User: What is the target, and where does this antibody Fv meet it?

Target: MAETQKQIPALRGTVLWFNHRRGYGFLKRADGEADLFVHYSGIDARGYRQLQPDQRVEFTVVAGEKGPMATNVRVVED

Starting Fv: VH: QVQLQESGPGLVKPSETLSLTCAVSGYPFSKVIHKGWIRQPPGKGLEWIGSIFQSGFTDYNPSLKSRVTISVDTSKNQFSLKLSSVTAADTAVYYCAGSVSYDNPLANWGQGTLVTVSS VL: QSVLTQPPSVSAAPGQKVTISCSGSSSNSDRNYVSWYQQLPGTAPKKLIYDNDERPSGIPDRFSGSKSGTSATLGITGLQTGDEADYYCGTELDFLTYVFGGGTKLEIK

Modelled complex:
């Protein structure tokens, strides 16, 4: 009916650490919540890039077996 | 210098809950991002019990998971271990360990405390 | 429940070198990194090596680590009588999940 007005509430943060050999890392959330685990499978494959410390990112949070984790992670431009 | 020290009862009766605390000092508590517990039965090897990251991410040794809880008390700069329904097989030296680095788990260890499970 | 296999003991003379092996399997062998711990008699374990081959500050370079596939090795050169201890490997099986090897007793003759 009405055209889609996509409101995708992405969270923002920065990469604290990511180890490409281990395949995971942690993000600092801009909203001040606890650091967030990111596995390489949660990084947006279409814009494949290795995460680097201090990069700005957008992401969503999902519940994982061991705790909350990031998904749909993508690097955003300054 | 991250310093860790275990404390708690040295004797626990069978079927009761083993409860230990680890006091963290010499470094800001919130920056000790990985906190873990390890045990060693007398004359035997090391056994990881479980860990918690500052993120709230937790995991436990599958053989102990149904009986173990690790918790954090930031107001006291402490984290704790509870192991329920203990038996003589739970007699061990218990170590706490921690790290300020995500890629170097179990970097710093306490001196250990012996807990004996006996009636 | 993954098993890291270490020889129960090794021995060597002062001044010589020794290697201690740690064998296991992993579904993502390139992503599992090995640490080594020294436990002197009556003391807590001390980390010697992390991330396969990195030495924490204060660990002398006569301790070295390496990993090839599912096998890791701790090397100790210039053996001293004070090196007589139990040595454990440990690895992160999945992020956060951890396991230790059974330990190796090093005897200095």
């Amino acid at each position: 009916m009405a055209e889609t007005q996509k409101q995708i509430p992405a969270l923002r943060g920065t990469v604290l650490w990511f180890n490409h050999r281990r395949g995971y890392g942690f993000l600092k959330r801009a909203d001040g919540e606890a650091d967030l685990f990111v596995h390489y499978s949660g990084i947006d494959a279409r814009g494949y890039r290795q995460l680097q410390p201090d990069q700005r990112v957008e992401f969503t949070v999902v519940a994982g077996e061991k705790g909350p984790m990031a998904t749909n992670v993508r690097v955003v431009e300054d | 210098q991250v310093q860790l020290q275990e404390s708690g009862p040295g004797l626990v009766k069978p079927s009761e809950t083993l409860s230990l605390t680890c006091a963290v000092s010499g470094y800001p508590f919130s920056k000790v991002i990985h906190k873990g517990w390890i045990r060693q039965p007398p004359g035997k090897g090391l056994e990881w019990i479980g860990s918690i990251f500052q993120s709230g991410f937790t995991d436990y040794n599958p053989s102990l998971k149904s009986r173990v809880t690790i918790s954090v008390d930031t107001s006291k700069n402490q984290f704790s271990l509870k192991l329920s329904s203990v038996t003589a097989a739970d007699t061990a030296v218990y170590y706490c360990a921690g790290s300020v680095s995500y890629d170097n788990p179990l970097a710093n260890w306490g001196q250990g405390t012996l807990v004996t499970v006996s009636s | 429940q993954s098993v890291l296999t270490q020889p129960p003991s090794v021995s060597a003379a002062p001044g010589q070198k020794v290697t201690i092996s740690c064998s296991g399997s992993s579904s993502n062998s390139d992503r599992n990194y090995v640490s080594w711990y020294q436990q002197l008699p009556g003391t807590a374990p001390k980390k010697l090596i992390y991330d396969n081959d990195e030495r924490p500050s204060g660990i002398p370079d006569r301790f070295s680590g390496s990993k090839s596939g599912t096998s890791a090795t701790l090397g100790i050169t210039g053996l001293q009588t004070g090196d007589e201890a139990d040595y454990y490997c440990g690895t992160e099986l999945d992020f956060l999940t951890y396991v230790f090897g059974g330990g190796t007793k090093l005897e200095i003759k």

Reply: The target is a bacterial protein containing a cold-shock domain. Its site combines aromatic strand residues (W17, Y24, F26, F37) with charged loop residues (R21, R22, D35, E65, K66). All structures and outcomes here come from computation, not experiment. Numbering is sequential along each chain, and binder residues are marked heavy-chain or light-chain.

User: Does light-chain D30F, in CDR-L1, make this a weaker binder?

Reply: No, predicted binding is about unchanged. Neither side chain holds a steady target contact. Nearby contacts rearrange without net benefit, so the starting design remains the running best.

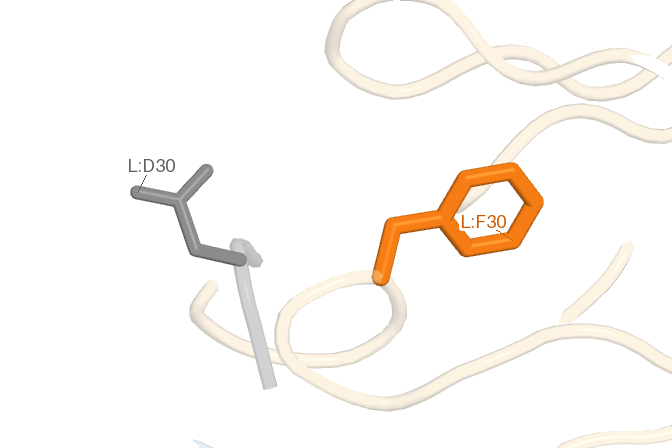
Light-chain D30F, with the old binder overlaid on the new pose, the old side chain gray and the new orange; target residues, blue elsewhere, are too distant to appear. These views use one predicted model apiece and draw its polar contacts as dashes; some don't hold up in repeat predictions, and the text doesn't count them.

User: Would you expect heavy-chain Q54Y, in CDR-H2, to help engage the target?

Reply: Yes, it should help. Glutamine only grazes target D35, whereas tyrosine lies against it and forms a hydrogen bond, probably helped by its longer reach and broad ring. This candidate becomes the running best.

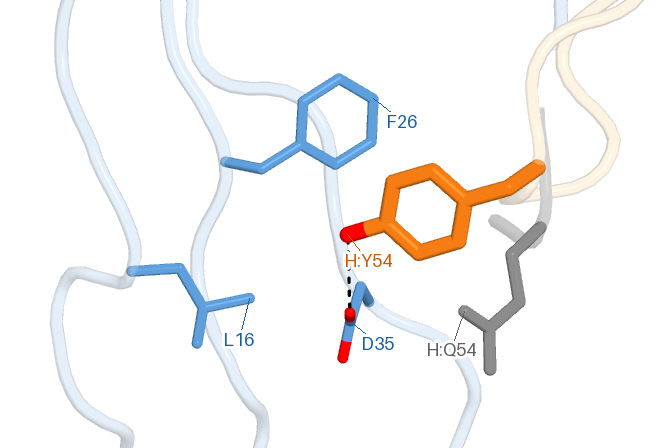
Heavy-chain Q54Y with target L16, F26 and D35.

User: Predict the outcome of light-chain E92W, in CDR-L3, on complex formation.

Reply: It is predicted to leave complex formation largely unaffected. Glutamate's salt bridge to target R22 and hydrogen bond to target Y24 disappear, and tryptophan merely brushes R22. The pose shifts, giving heavy-chain F53 and Y54 new aromatic contacts that may compensate. Glutamate stays.

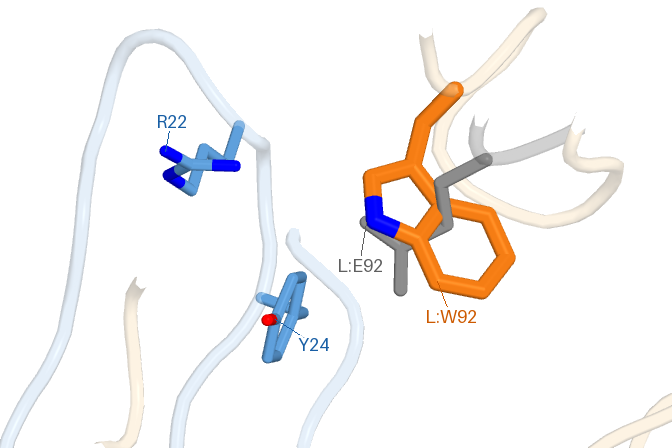
Light-chain E92W with target R22 and Y24.

User: Does light-chain R31N, in CDR-L1, reduce binding?

Reply: Yes, it reduces predicted binding. Arginine hydrogen-bonds to the backbone of target H20 and R21 and rests on target Y40. Asparagine keeps none of this, probably because it is too short, so arginine stays.

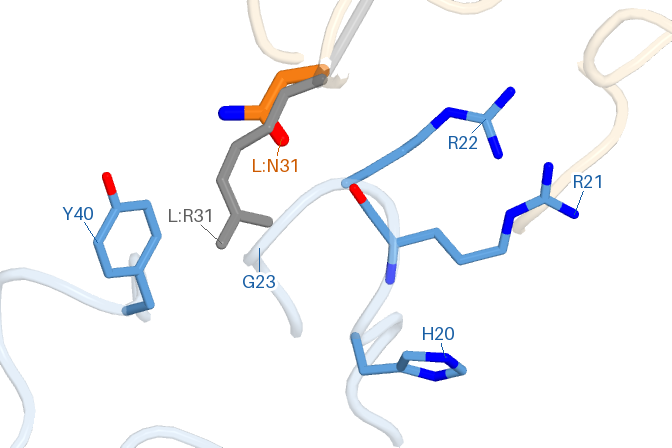
Light-chain R31N with target H20, R21, R22 and Y40.

User: Does heavy-chain T58Q, in CDR-H2, compromise binding relative to the running best?

Reply: No, it is predicted to match it. Both residues hydrogen-bond to target K66 backbone to backbone, which likely makes the side chain secondary. The substitution is not kept.

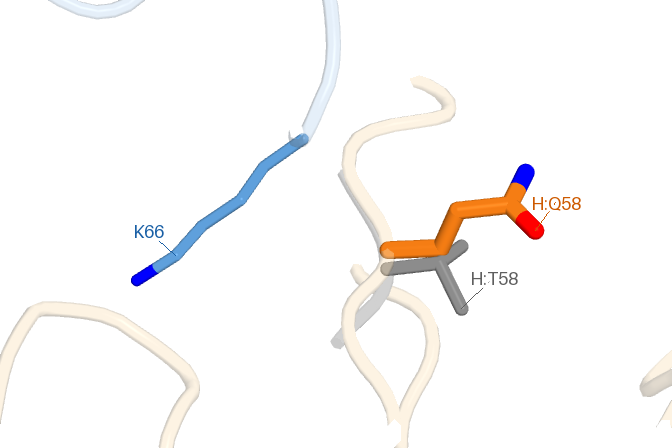
Heavy-chain T58Q with target K66.

User: Could heavy-chain D59T and D103S, with light-chain Y33F, weaken the interaction?

Reply: Yes, they are predicted to weaken it. In CDR-H2, threonine still touches target K66 but loses aspartate's salt bridge. The CDR-H3 serine preserves a backbone hydrogen bond to target R22, and the CDR-L1 phenylalanine still lies against target R21 and R22. Heavy-chain T58 and light-chain T97 also lose hydrogen bonds to target K66. A looser hold on that lysine may be responsible, but no substitution is isolated, and all are dropped.

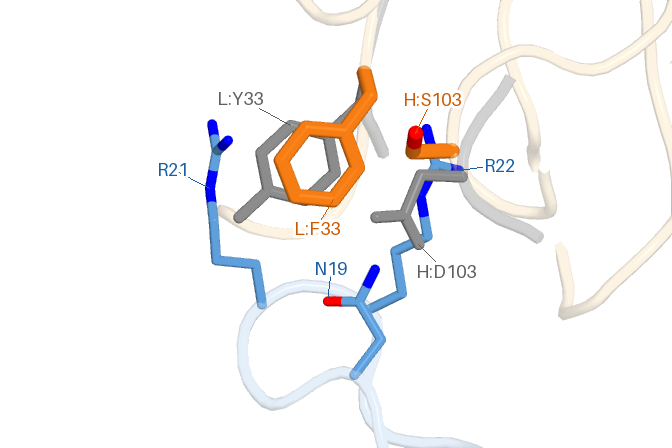
Light-chain Y33F and heavy-chain D103S with target N19, R21 and R22.

User: Does heavy-chain G56T, in CDR-H2, make this a weaker binder?

Reply: No, modelled binding is essentially unchanged. Glycine skims target K66, while threonine sits against target P68. Meanwhile heavy-chain Y54 trades target D35 for target F26, so gains and losses may cancel. Glycine stays.

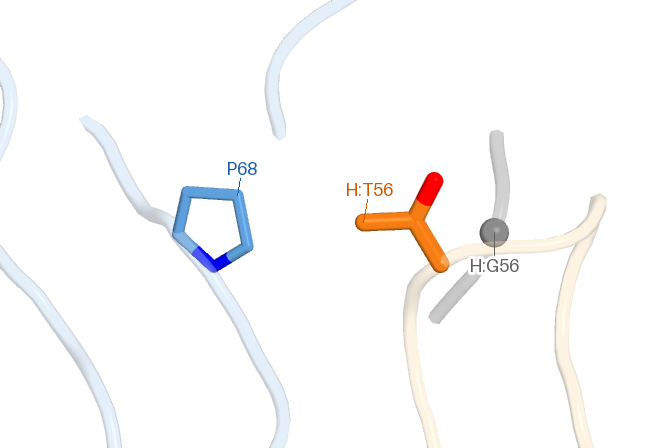
Heavy-chain G56T with target P68.

User: Would you expect heavy-chain F57M, in CDR-H2, to help engagement?

Reply: Yes, it should help. Phenylalanine covers target F37, K66, G67 and P68; methionine keeps F37 and K66 and reaches target F26. Its flexible hydrophobic chain may fit this aromatic surface better. Although heavy-chain D103 loses its backbone hydrogen bond to target R22, this candidate becomes the running best.

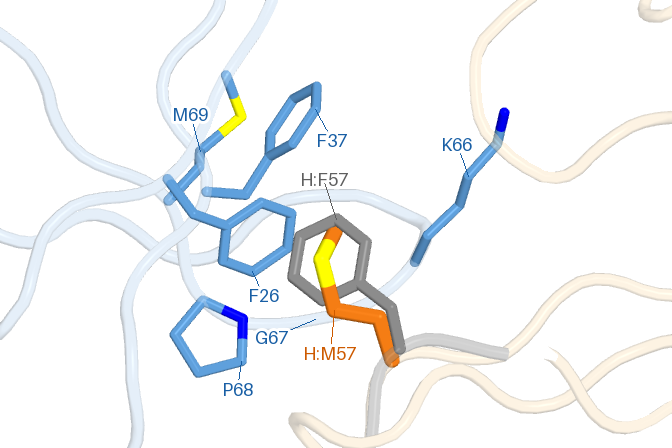
Heavy-chain F57M with target F26, F37, K66, G67 and P68.

User: Predict the outcome of heavy-chain D59S with light-chain N32Y and N52D.

Reply: Complex formation is predicted to be favoured. Neither light-chain asparagine has a steady target contact, but the CDR-L1 tyrosine gains a backbone hydrogen bond to target R21, and the CDR-L2 aspartate forms a salt bridge with it. Serine still touches target K66 without the old salt bridge, while heavy-chain framework K65 pairs with target E65. The gains plausibly outweigh both that loss and the like charge of light-chain K67 near target R21. Credit cannot be divided, and all three enter the running best.

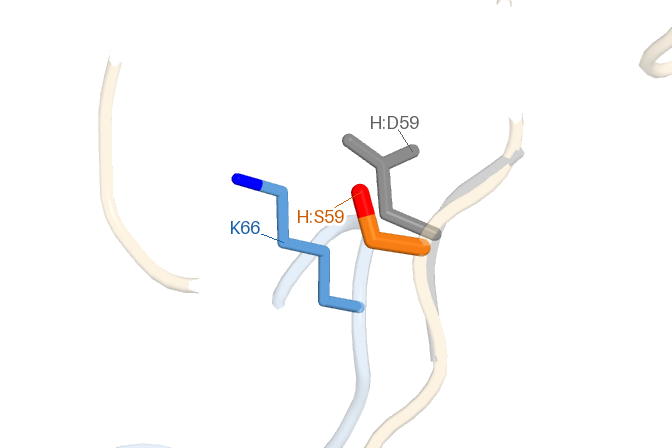
Heavy-chain D59S with target K66.

User: Does light-chain Y32F reduce binding?

Reply: No, predicted binding holds. Phenylalanine has no steady contact, so tyrosine's backbone hydrogen bond to target R21 appears dispensable. With nothing gained, tyrosine stays.

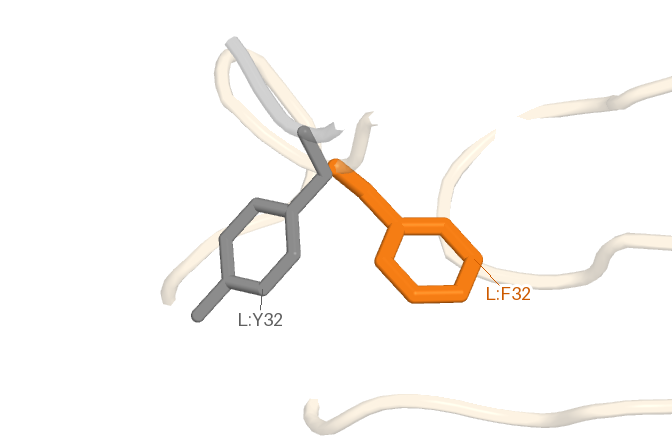
Light-chain Y32F, with no target residue near enough to draw.

User: Does heavy-chain Y102N, in CDR-H3, compromise binding relative to the running best?

Reply: No, it is predicted to match it. Asparagine keeps tyrosine's contact with target W17 and adds a backbone hydrogen bond to target N19, suggesting that a ring is optional here. The running best is unchanged.

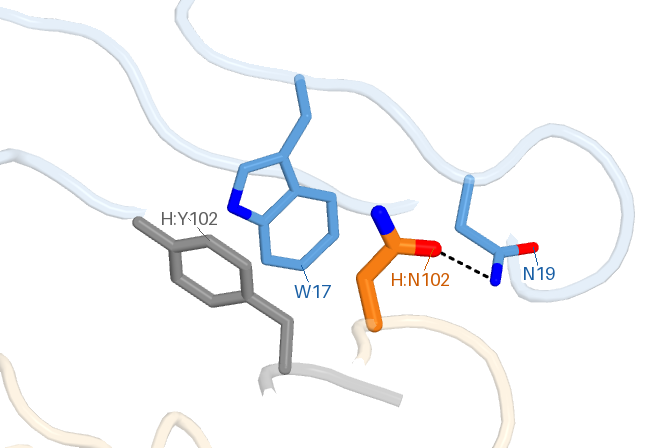
Heavy-chain Y102N with target W17 and N19.

User: Could heavy-chain Y54F and Y102W, with light-chain D94G, weaken the interaction?

Reply: Yes, the predicted weakening is large. Phenylalanine lacks the hydroxyl for bonding to target D35 and contacts target F26 instead, while tryptophan remains against target W17. Glycine in CDR-L3 removes a salt bridge to target K66, and neighbouring light-chain F95 loses its backbone hydrogen bond to that lysine. These polar losses together may explain the drop, though their shares are unknown. The candidate is discarded.

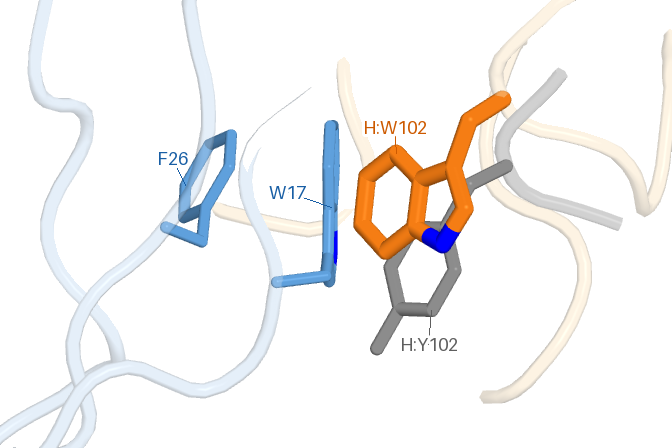
Heavy-chain Y102W with target W17 and F26.

User: Does light-chain L93I, in CDR-L3, make this a weaker binder?

Reply: No, computed binding is about the same. Neither of these similar hydrophobic residues steadily contacts the target, and leucine stays.

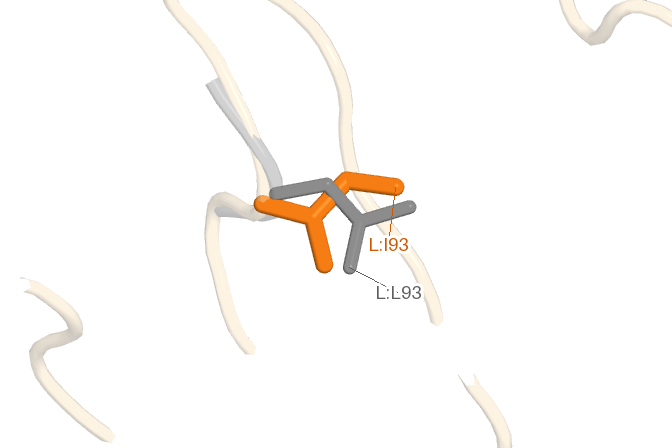
Light-chain L93I, with no target residue near enough to draw.

User: Would you expect heavy-chain F53W and S55D, with light-chain S29Y, to help engagement?

Reply: No, they should hinder it. Both CDR-H2 positions touch target F26 before and after, and the CDR-L1 position has no steady contact either way. Extra bulk or charge beside that ring may fit poorly, and light-chain T97 loses its hydrogen bond to target K66, but the contacts do not settle the cause. None is kept.

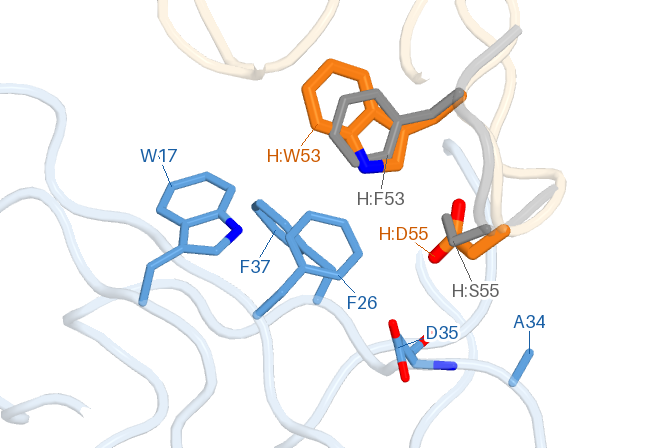
Heavy-chain S55D and F53W with target W17, F26, D35 and F37.

User: Predict the outcome of heavy-chain M57L on complex formation.

Reply: Complex formation is predicted to be disfavoured. Both residues touch target F26, F37, K66 and G67, yet with leucine, light-chain F95 and T97 lose their hydrogen bonds to target K66. Its branched shape may disturb how the lysine sits. Methionine stays.

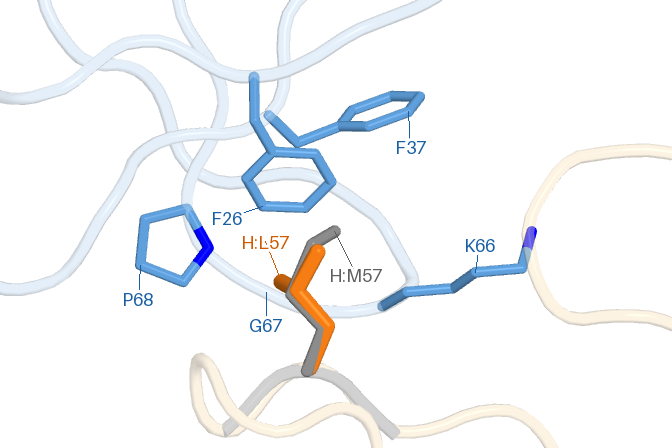
Heavy-chain M57L with target F26, F37, K66, G67 and P68.

User: Does heavy-chain Y54R reduce binding?

Reply: Yes, it reduces predicted binding. Arginine replaces tyrosine's hydrogen bond and packing at target D35 with a salt bridge. However, heavy-chain F53 and M57 and light-chain F95 all lose contact with target F26, which probably costs more than the charge pair returns. Tyrosine stays.

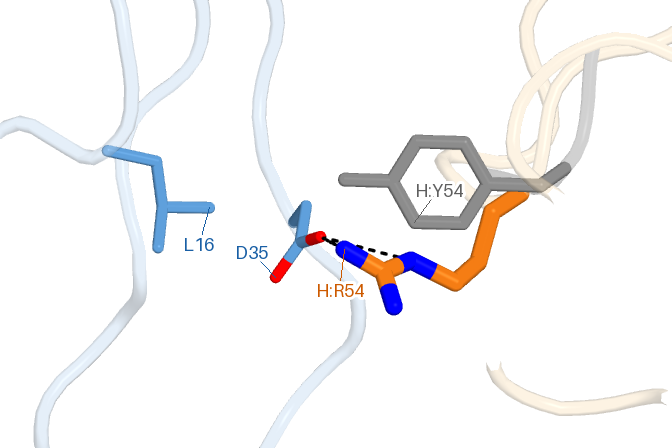
Heavy-chain Y54R with target L16 and D35.

User: Which design comes out best overall?

Reply: The one carrying heavy-chain Q54Y, F57M and D59S with light-chain N32Y and N52D. It is predicted to bind far better than the start, and its interface is modelled with confidence.

Final Fv: VH: QVQLQESGPGLVKPSETLSLTCAVSGYPFSKVIHKGWIRQPPGKGLEWIGSIFYSGMTSYNPSLKSRVTISVDTSKNQFSLKLSSVTAADTAVYYCAGSVSYDNPLANWGQGTLVTVSS VL: QSVLTQPPSVSAAPGQKVTISCSGSSSNSDRYYVSWYQQLPGTAPKKLIYDDDERPSGIPDRFSGSKSGTSATLGITGLQTGDEADYYCGTELDFLTYVFGGGTKLEIK

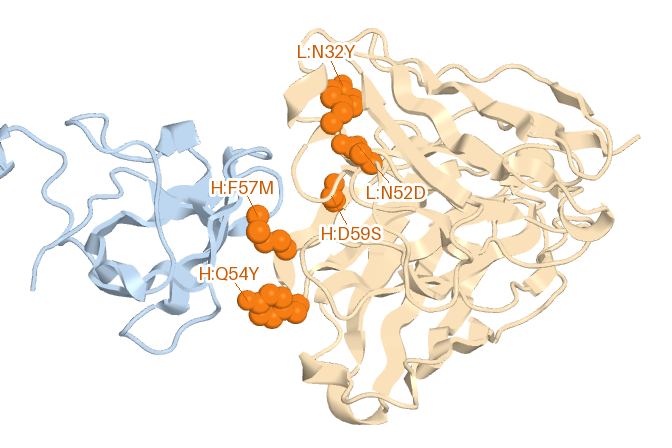
The final complex, with the target pale blue, the binder pale orange and side chains that differ from the start as orange spheres.

User: What does this target want from a binder?

Reply: The predictions favour hydrophobic cover over target Y24, F26 and F37, supplied by light-chain F95 and heavy-chain F53 and M57, where flexible methionine does better than phenylalanine or leucine. Beside target D35, heavy-chain position 54 does better with tyrosine than with glutamine or arginine.

Around that patch, they favour acidic and hydrogen-bonding partners for the basic loops. Light-chain D52 meets target R21, light-chain D51 and E92 meet target R22, and light-chain D94, T97 and the F95 backbone hold target K66, along with the heavy-chain T58 backbone. Not every salt bridge seems essential, since light-chain E92 is replaceable and the best design lacks heavy-chain D59. Heavy-chain position 102 can meet target W17 with either tyrosine or asparagine.

The predictions argue against shortening light-chain R31 to asparagine, stripping several polar contacts from target K66 at once, or gaining a charge pair at the expense of packing around target F26.